Scientist: A histidine sits midway along a strand of our target, a Fur family transcriptional regulator from Bacillota, and an 83-residue minibinder is modelled against it.

The target sequence is: MEKIIKVLRENGYKITPQRRAVILALLKCDKFLTVQQILDFVKQSNPDVSLDTVYRNLDIFVQLGLVHEIHTNNREGNVFELMISGHHHHLVCLKCGEMECMENCPVNDRYFEEAEKKGFAVKRHIFEVYGYCKNCKEFKE

The starting binder, our first template, is: GRRKYVEFEFVTVNGRRITARVTAEEVESGRRRYNVTVRDEDGRVLATKSEEAEGFLRVYYALDGRPYAIVLSVAEVERRLRQ

In silico complex, binder last:
């Protein structure tokens, strides 16, 4: 929470109650959230919040690199995830699409050093493992 | 009939229009290879990807200096190709 608030303040944004609630929604969930899911969470403490307010906050967070926007072709549409420290590591189920965060970064720091030696300015990375979750691994059987 | 390709349209949180055009081709053993082309609203190619996939296709593109992802259900791609 504090790190995200620091980034927002450093970029000239005020920390309104509605903006804080959007951040909290993203922090409490270890999965991708739709705009509607974020709105439903924010309304619990901010009943008058508008959909447009949620969109405006997500736009800010994407522009600042705090949030990653993901387009899907299923009925849920666009989903959003929090990007703390520019690292993102997931287990992704190929059957149900459920995601689980990995707590430890498996990517060796030498890969970032190699990119920098090539003159590449690293902004973020994604490390994802695809398979079947415990609820779906028996589906093949 | 059958379609030669399908397109999915997305709108970014700040209103930019993105299309993903997907074609599929059969490779040996009945497996499918998917070719994805991502374009902005002016038709500029932002990314391409070709892969054999079964559950999901994931394609990354950049717009205005920020990376985005597109995640496409293979089942939905195949369903639309058969419409």
């Amino acid at each position: 929470m504090e790190k995200i608030i620091k980034v927002l303040r450093e970029n000239g944004y005020k920390i309104t109650p509605q903006r804080r609630a959007v951040i909290l929604a993203l922090l409490k969930c270890d999965k991708f959230l739709t705009v509607q899911q974020i709105l439903d969470f924010v309304k619990q403490s901010n009943p008058d919040v508008s959909l447009d307010t949620v969109y405006r906050n997500l736009d800010i967070f994407v522009q600042l690199g705090l949030v990653h926007e993901i387009h899907t072709n299923n009925r849920e549409g666009n989903v959003f995830e929090l990007m703390i420290s520019g690292h993102h590591h997931h287990l992704v189920c190929l059957k149900c699409g459920e995601m689980e965060c990995m707590e430890n970064c498996p990517v060796n720091d030498r890969y970032f050093e190699e990119a920098e030696k090539k003159g590449f300015a690293v902004k973020r990375h994604i490390f994802e493992v695809y398979g079947y979750c415990k609820n779906c691994k028996e589906f093949k059987e | 009939g059958r379609r030669k390709y399908v397109e999915f349209e997305f709108v970014t949180v700040n209103g930019r229009r993105i299309t993903a055009r997907v074609t599929a081709e059969e490779v040996e053993s009945g497996r499918r290879r998917y070719n994805v082309t991502v374009r902005d609203e002016d038709g500029r190619v932002l990314a391409t990807k070709s892969e054999e996939a079964e559950g999901f296709l994931r394609v990354y593109y950049a717009l205005d200096g920020r990376p985005y992802a597109i995640v496409l259900s293979v089942a939905e791609v195949e369903r639309r190709l058969r419409q």

How do they meet?

Colleague: All structures and binding effects here are computed, not measured. That histidine is target His71. The binder's sixth strand pairs with the backbone of target Glu69, His71 and Asn73. Its first strand and the following loop reach toward a target helix, while its fifth strand faces the sheet around target Glu128.

Scientist: We begin with the binder mutations F8H/Y61R/I70F. Phe8 touches target Asn73, while Tyr61 and Ile70 rest against target His71, Tyr61 with a hydrogen bond. What happens?

Colleague: The variant is less likely to bind, by the model, and has no reliable placement. Disturbing the histidine's surroundings may be responsible.

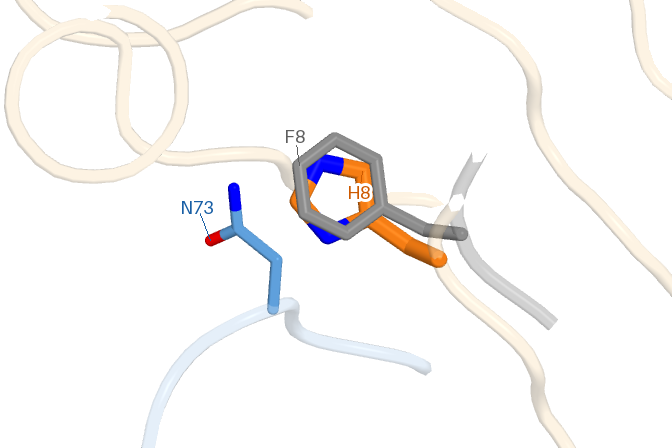
F8H beside target Asn73, with the old side chain gray, the new one orange and the target blue. Dashes in these pictures mark polar contacts in a single prediction; some don't hold up in repeat predictions, and the text doesn't count them.

Scientist: And A69L/I70D, in the sixth strand? Ala69 pairs with the target backbone and touches target Ile70; binder Ile70 lies against target His71.

Colleague: By the model, binding is far less likely, with no dependable arrangement. Aspartate favors strands poorly and puts charge where a nonpolar contact was, which could explain it.

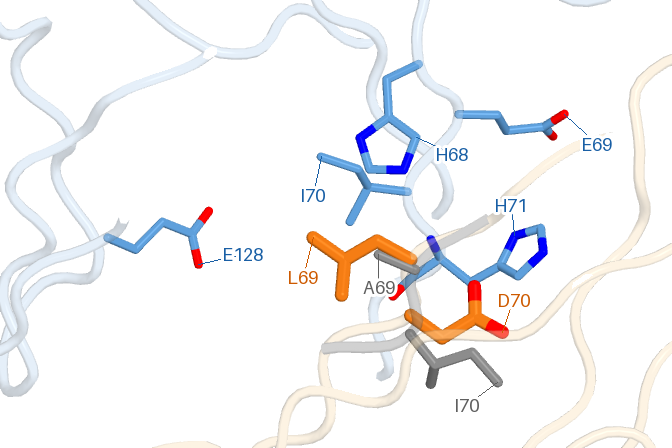
A69L/I70D overlaid on the template's pose, near target His68, Ile70 and His71.

Scientist: What about F8Y/F10D/Y60F? Phe8 meets target Asn73, Phe10 covers target His71 and Thr72, and Tyr60 touches target Ile126.

Colleague: The model makes it far less likely to bind and cannot place it confidently. Losing the ring at 10 is the most drastic change, though this trial doesn't isolate it.

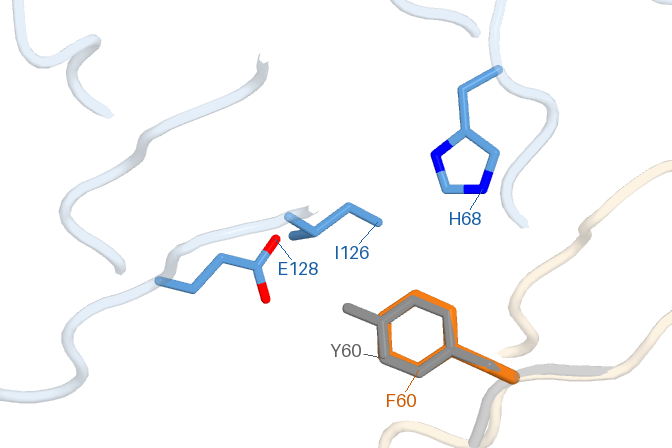
Y60F overlaid on the template's pose, near target His68, Ile126 and Glu128.

Scientist: I70K/S73G changes the isoleucine against target His71 and the serine whose backbone bonds to target Asn73. The result?

Colleague: Far less likely to bind, by the model, with no settled interface. Lysine adds charge and glycine adds flexibility, and either might disrupt the pairing strand.

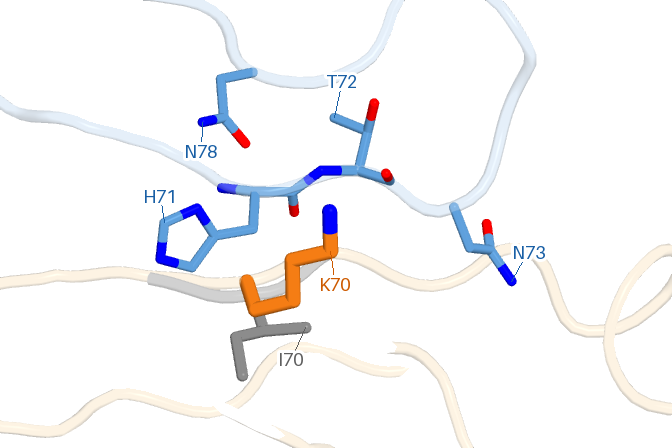
I70K overlaid on the template's pose, near target His71, Thr72 and Asn73.

Scientist: How about A69L/S73N? Ala69 touches target Ile70, and both old residues bond to that target strand through their backbones.

Colleague: This is more likely to bind, by the model, and becomes the template. The backbone bonds persist, and Leu69 reaches target His68 as well as Ile70, plausibly filling space alanine leaves open. Binder Arg58 also gains contact with target Val92. In hindsight, I70D looks like the problem in A69L/I70D.

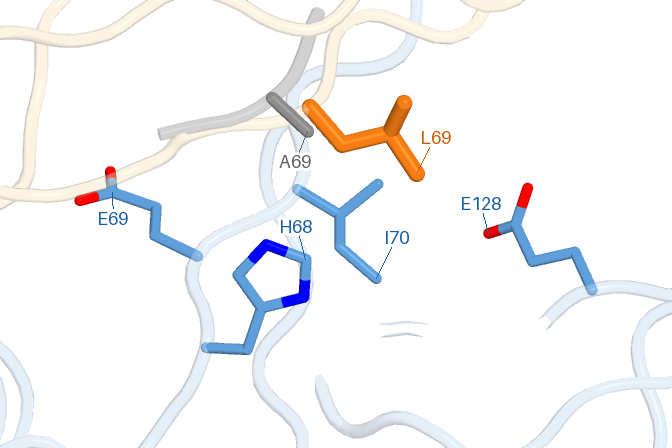
A69L beside target His68, Glu69 and Ile70.

Scientist: Next is F56Y/I70H. Phe56 lies on target Cys96 and Gly97, and binder Ile70 on target His71.

Colleague: Predicted binding becomes far less likely, and no trustworthy complex emerges. Both mutations make nonpolar contacts more polar, which may suit these spots poorly.

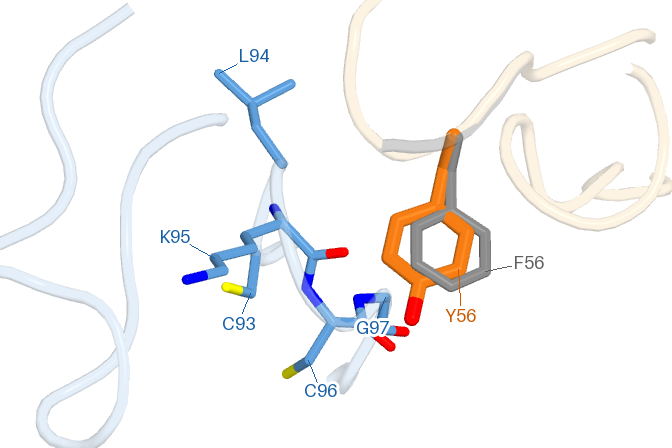
F56Y overlaid on the template's pose, near target Leu94, Cys96 and Gly97.

Scientist: And L57V/E76D? Leu57 has no consistent target partner, while Glu76, in the binder's helix, touches target Asn73.

Colleague: It is about as likely to bind, by the model, so the template stays. Asp76 hydrogen-bonds to target Asn73, and binder Glu54 to target Tyr132. Such bonds may merely replace bonds to water.

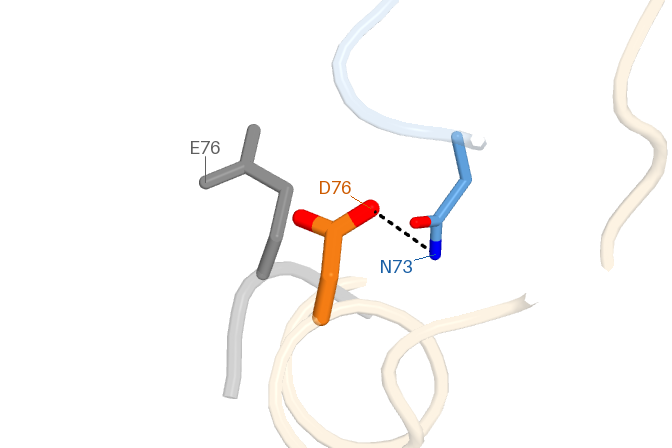
E76D beside target Asn73.

Scientist: What of Y60H/Y68M? Tyr60 touches target Ile126 and hydrogen-bonds to target Glu128; Tyr68 leans on target Val62 and Glu69.

Colleague: The model sees little difference, and the template stands. Binder His60 retains target Ile126, and Met68 retains target Glu69. Those contacts may suffice, or a new bond from binder Glu54 to target Tyr132 may compensate.

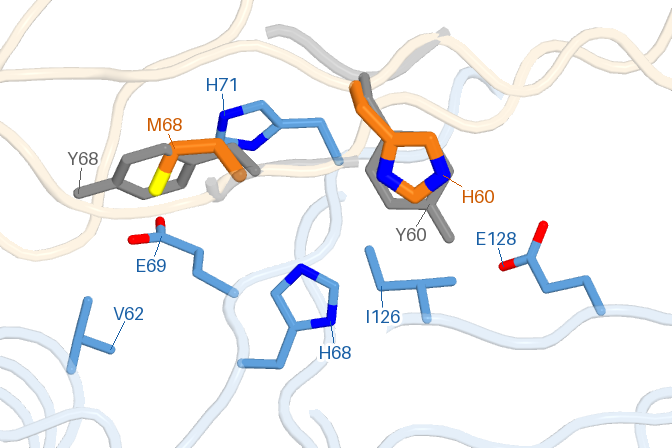
Y60H/Y68M among target Val62, Glu69, Ile126 and Glu128.

Scientist: E54L/Y60T replaces that same Tyr60, along with a loop glutamate lacking any regular contact. How does it fare?

Colleague: It comes out less likely to bind in the prediction. Leu54 finds target Leu94, but Thr60 loses steady contact with the target. Threonine is probably too short to reach target Ile126 as tyrosine and histidine do.

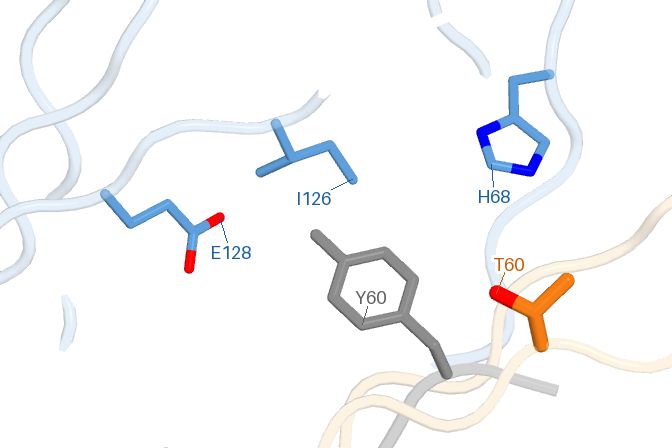
Y60T with target His68, Ile126 and Glu128.

Scientist: Then P67I/Y68F? Pro67 rests on target Arg124, and Tyr68 on target Val62 and Glu69.

Colleague: The modelled chance of binding is about the same, so neither is kept. Ile67 only grazes target His68 and Ile126, while Phe68 holds target Glu69. Binder Arg66 gains a salt bridge to target Asp59, perhaps offsetting lost packing.

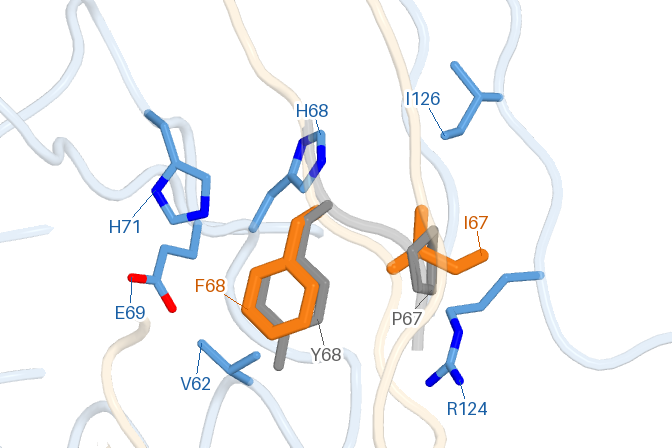
P67I/Y68F among target Val62, His68, Glu69 and Arg124.

Scientist: Consider F10K/N14S/F56L. Phe10 covers target His71 and Thr72, Asn14 meets target Asp59, and Phe56 touches target Cys96 and Gly97.

Colleague: That design is far less likely to bind, by the model, and its position is uncertain. Removing aromatic rings from separate patches probably sacrifices too much packing.

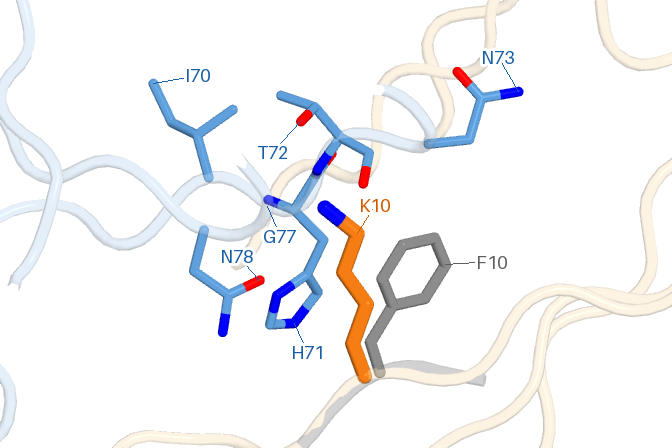
F10K overlaid on the template's pose, near target His71, Thr72 and Asn78.

Scientist: What about F10W/G55A? Phe10 sits on target His71 and Thr72, and Gly55 brushes target Leu94 and Lys95.

Colleague: Binding is more likely, by the model, and this becomes the template. Trp10 keeps the packing and hydrogen-bonds to the backbone of target Thr72, which phenylalanine's ring cannot do. Binder Arg66 trades its bond to target Gln63 for a salt bridge with target Asp59. Tryptophan is a plausible cause, but Ala55, though still only brushing the target, could stiffen its loop.

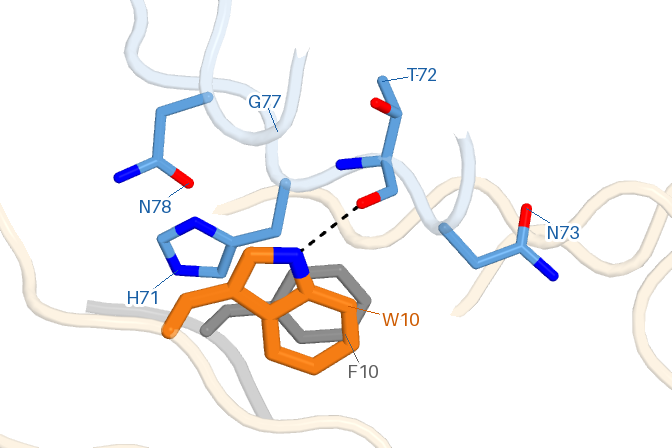
F10W beside target His71, Thr72 and Asn78.

Scientist: And Y68F/V71P/N73A? Tyr68 touches target Glu69, Val71 pairs with target His71 and Asn73, and binder Asn73 bonds through its backbone to target Asn73.

Colleague: The prediction is far less likely to bind, without a credible docked structure. Proline lacks the backbone NH used in strand pairing, making it the leading suspect.

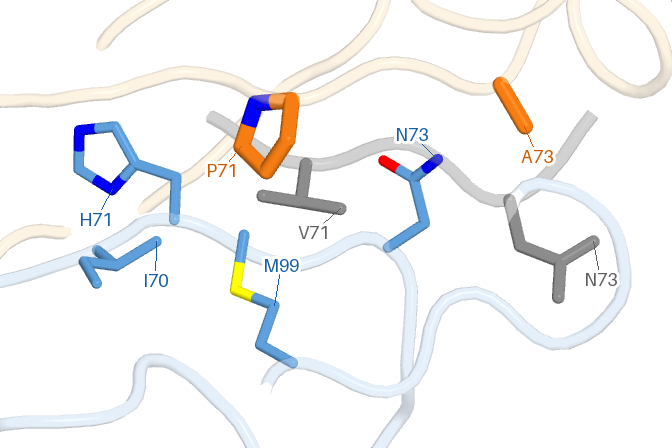
V71P/N73A near target Ile70, His71 and Asn73.

Scientist: How does V13A/E76I do? Val13 nestles among target Tyr55, Leu58, Asp59, Val62, Glu69 and Phe80; Glu76 touches target Asn73.

Colleague: By the model, it is less likely to bind. Ala13 keeps its backbone bond to target Glu69 but packs against only target Asp59 and Phe80. Ile76 reaches target Asn73 and Asn74. An underfilled, largely hydrophobic pocket at 13 is the likely cost.

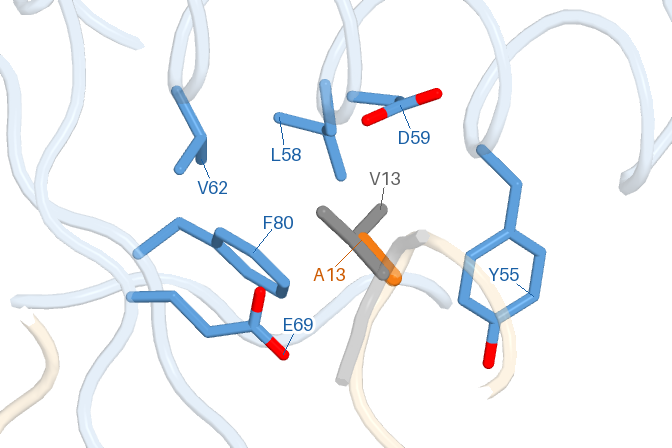
V13A among target Tyr55, Leu58, Val62 and Phe80.

Scientist: Take R58K/Y68F. Arg58 forms a salt bridge with target Glu128, and Tyr68 contacts target Glu69.

Colleague: The model finds binding less likely. Lys58 preserves the bridge and Phe68 touches target Val62 and Glu69, so their own contacts don't explain it. The cost may lie elsewhere: binder Tyr60 loses its bond to target Glu128, and binder Val71 its pairing with target Asn73.

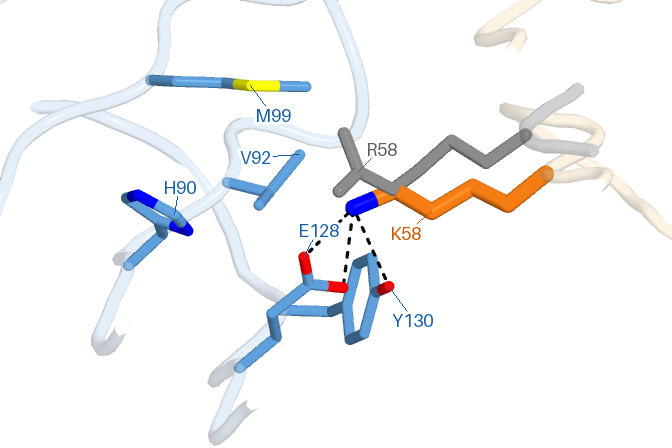
R58K near target Val92, Glu128 and Tyr130.

Scientist: And R58L/P67G, changing that bridging arginine and the proline against target Arg124?

Colleague: Neither more nor less likely to bind, by the model, so the template is unchanged. Leu58 lies against target Tyr130, and Gly67 skims target His68 and Arg124. Nonpolar packing may substitute for the salt bridge.

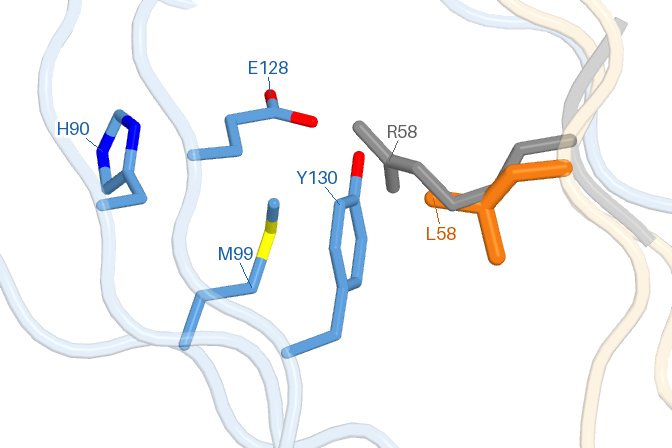
R58L near target Met99, Glu128 and Tyr130.

Scientist: What comes of G15R/P67Q/E76I? Gly15 has no lasting target contact, Pro67 meets target Arg124, and Glu76 meets target Asn73.

Colleague: The model rates it more likely to bind, making it the template. Gln67 bonds through its backbone to target His68, Ile76 spans target Asn73 and Asn74, and Arg15 finds no regular partner. Either new contact could help. Since E76I is tolerated here, V13A looks more responsible for the earlier decline.

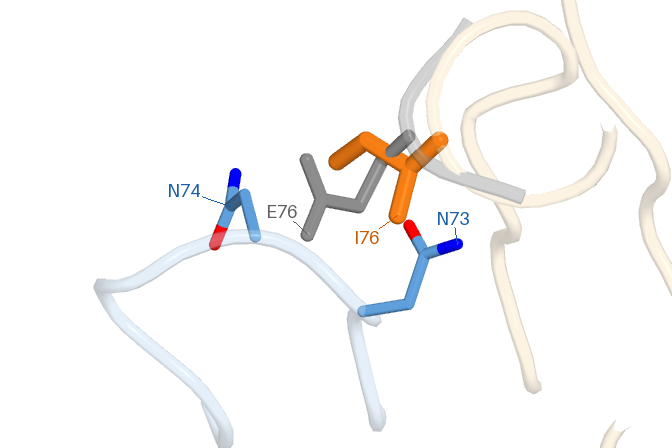
E76I beside target Asn73 and Asn74.

Scientist: How about T12R/L69F? Thr12 lightly touches target Glu69 and His71, and Leu69 fits against target His68 and Ile70.

Colleague: It is far less likely to bind, the model says. Arg12 presses on target Glu69 and His71, and Phe69 keeps leucine's partners. Binder Val13 and Arg66 lose target Val62, and Arg66 loses its salt bridge. Extra bulk may shift the interface, but the contacts don't explain so large a drop.

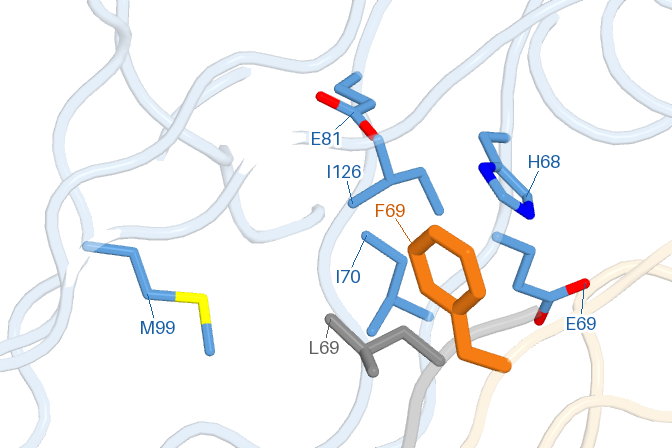
L69F near target His68, Ile70 and Ile126.

Scientist: And F56Y/R58M/I70Y? Phe56 touches target Cys96 and Gly97, Arg58 meets target Val92 and Glu128, and binder Ile70 lies on target His71.

Colleague: Less likely to bind, by the model. Tyr56 bonds to the backbone of target Cys96, Met58 contacts target Val92, Met99 and Tyr130, and Tyr70 touches target His71 and Asn73. However, binder Trp10 loses target Thr72, and binder Tyr61 stops packing against target His71. Tyr70 may be crowding those neighbors.

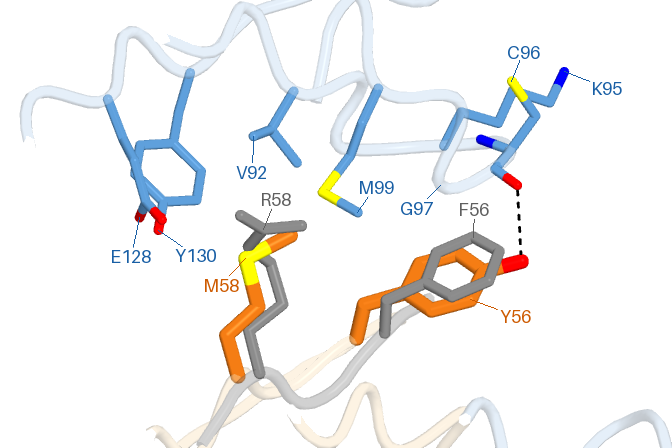
F56Y/R58M among target Val92, Cys96, Met99 and Tyr130.

Scientist: Which design is best overall?

Colleague: The template carrying F10W/G15R/G55A/P67Q/A69L/S73N/E76I. By the model, it is far more likely to bind than the start, and its interface is predicted with confidence.

Its sequence is: GRRKYVEFEWVTVNRRRITARVTAEEVESGRRRYNVTVRDEDGRVLATKSEEAEAFLRVYYALDGRQYLIVLNVAIVERRLRQ

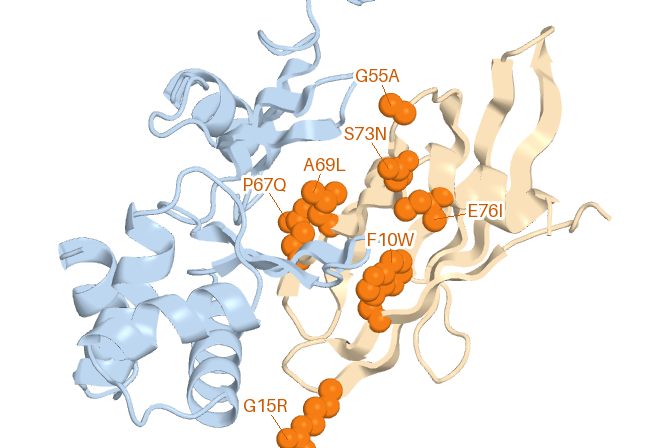
The whole final complex, with the target pale blue, the binder pale orange and side chains that differ from the start as orange spheres.

Scientist: So what does this target want from a binder?

Colleague: The predictions favor a strand whose positions 69 and 71 pair with the backbone around target His71. Around that histidine, they favor binder Tyr61, isoleucine at 70 and an aromatic at 10, particularly tryptophan. Elsewhere on the binder, they favor valine at 13 for the hydrophobic pocket, phenylalanine at 56, a ring at 60 reaching target Ile126, and leucine at 69. Glutamine at 67 and isoleucine at 76 extend the contacts, while 68 tolerates some variation and 58 accepts arginine or leucine.

Because mutations always come in groups, each preference is an inference. The predictions argue against proline in the paired stretch, charge at binder positions 10 or 70, rings at 70, smaller side chains at 13 or 60, and added bulk at 12 and 69 together.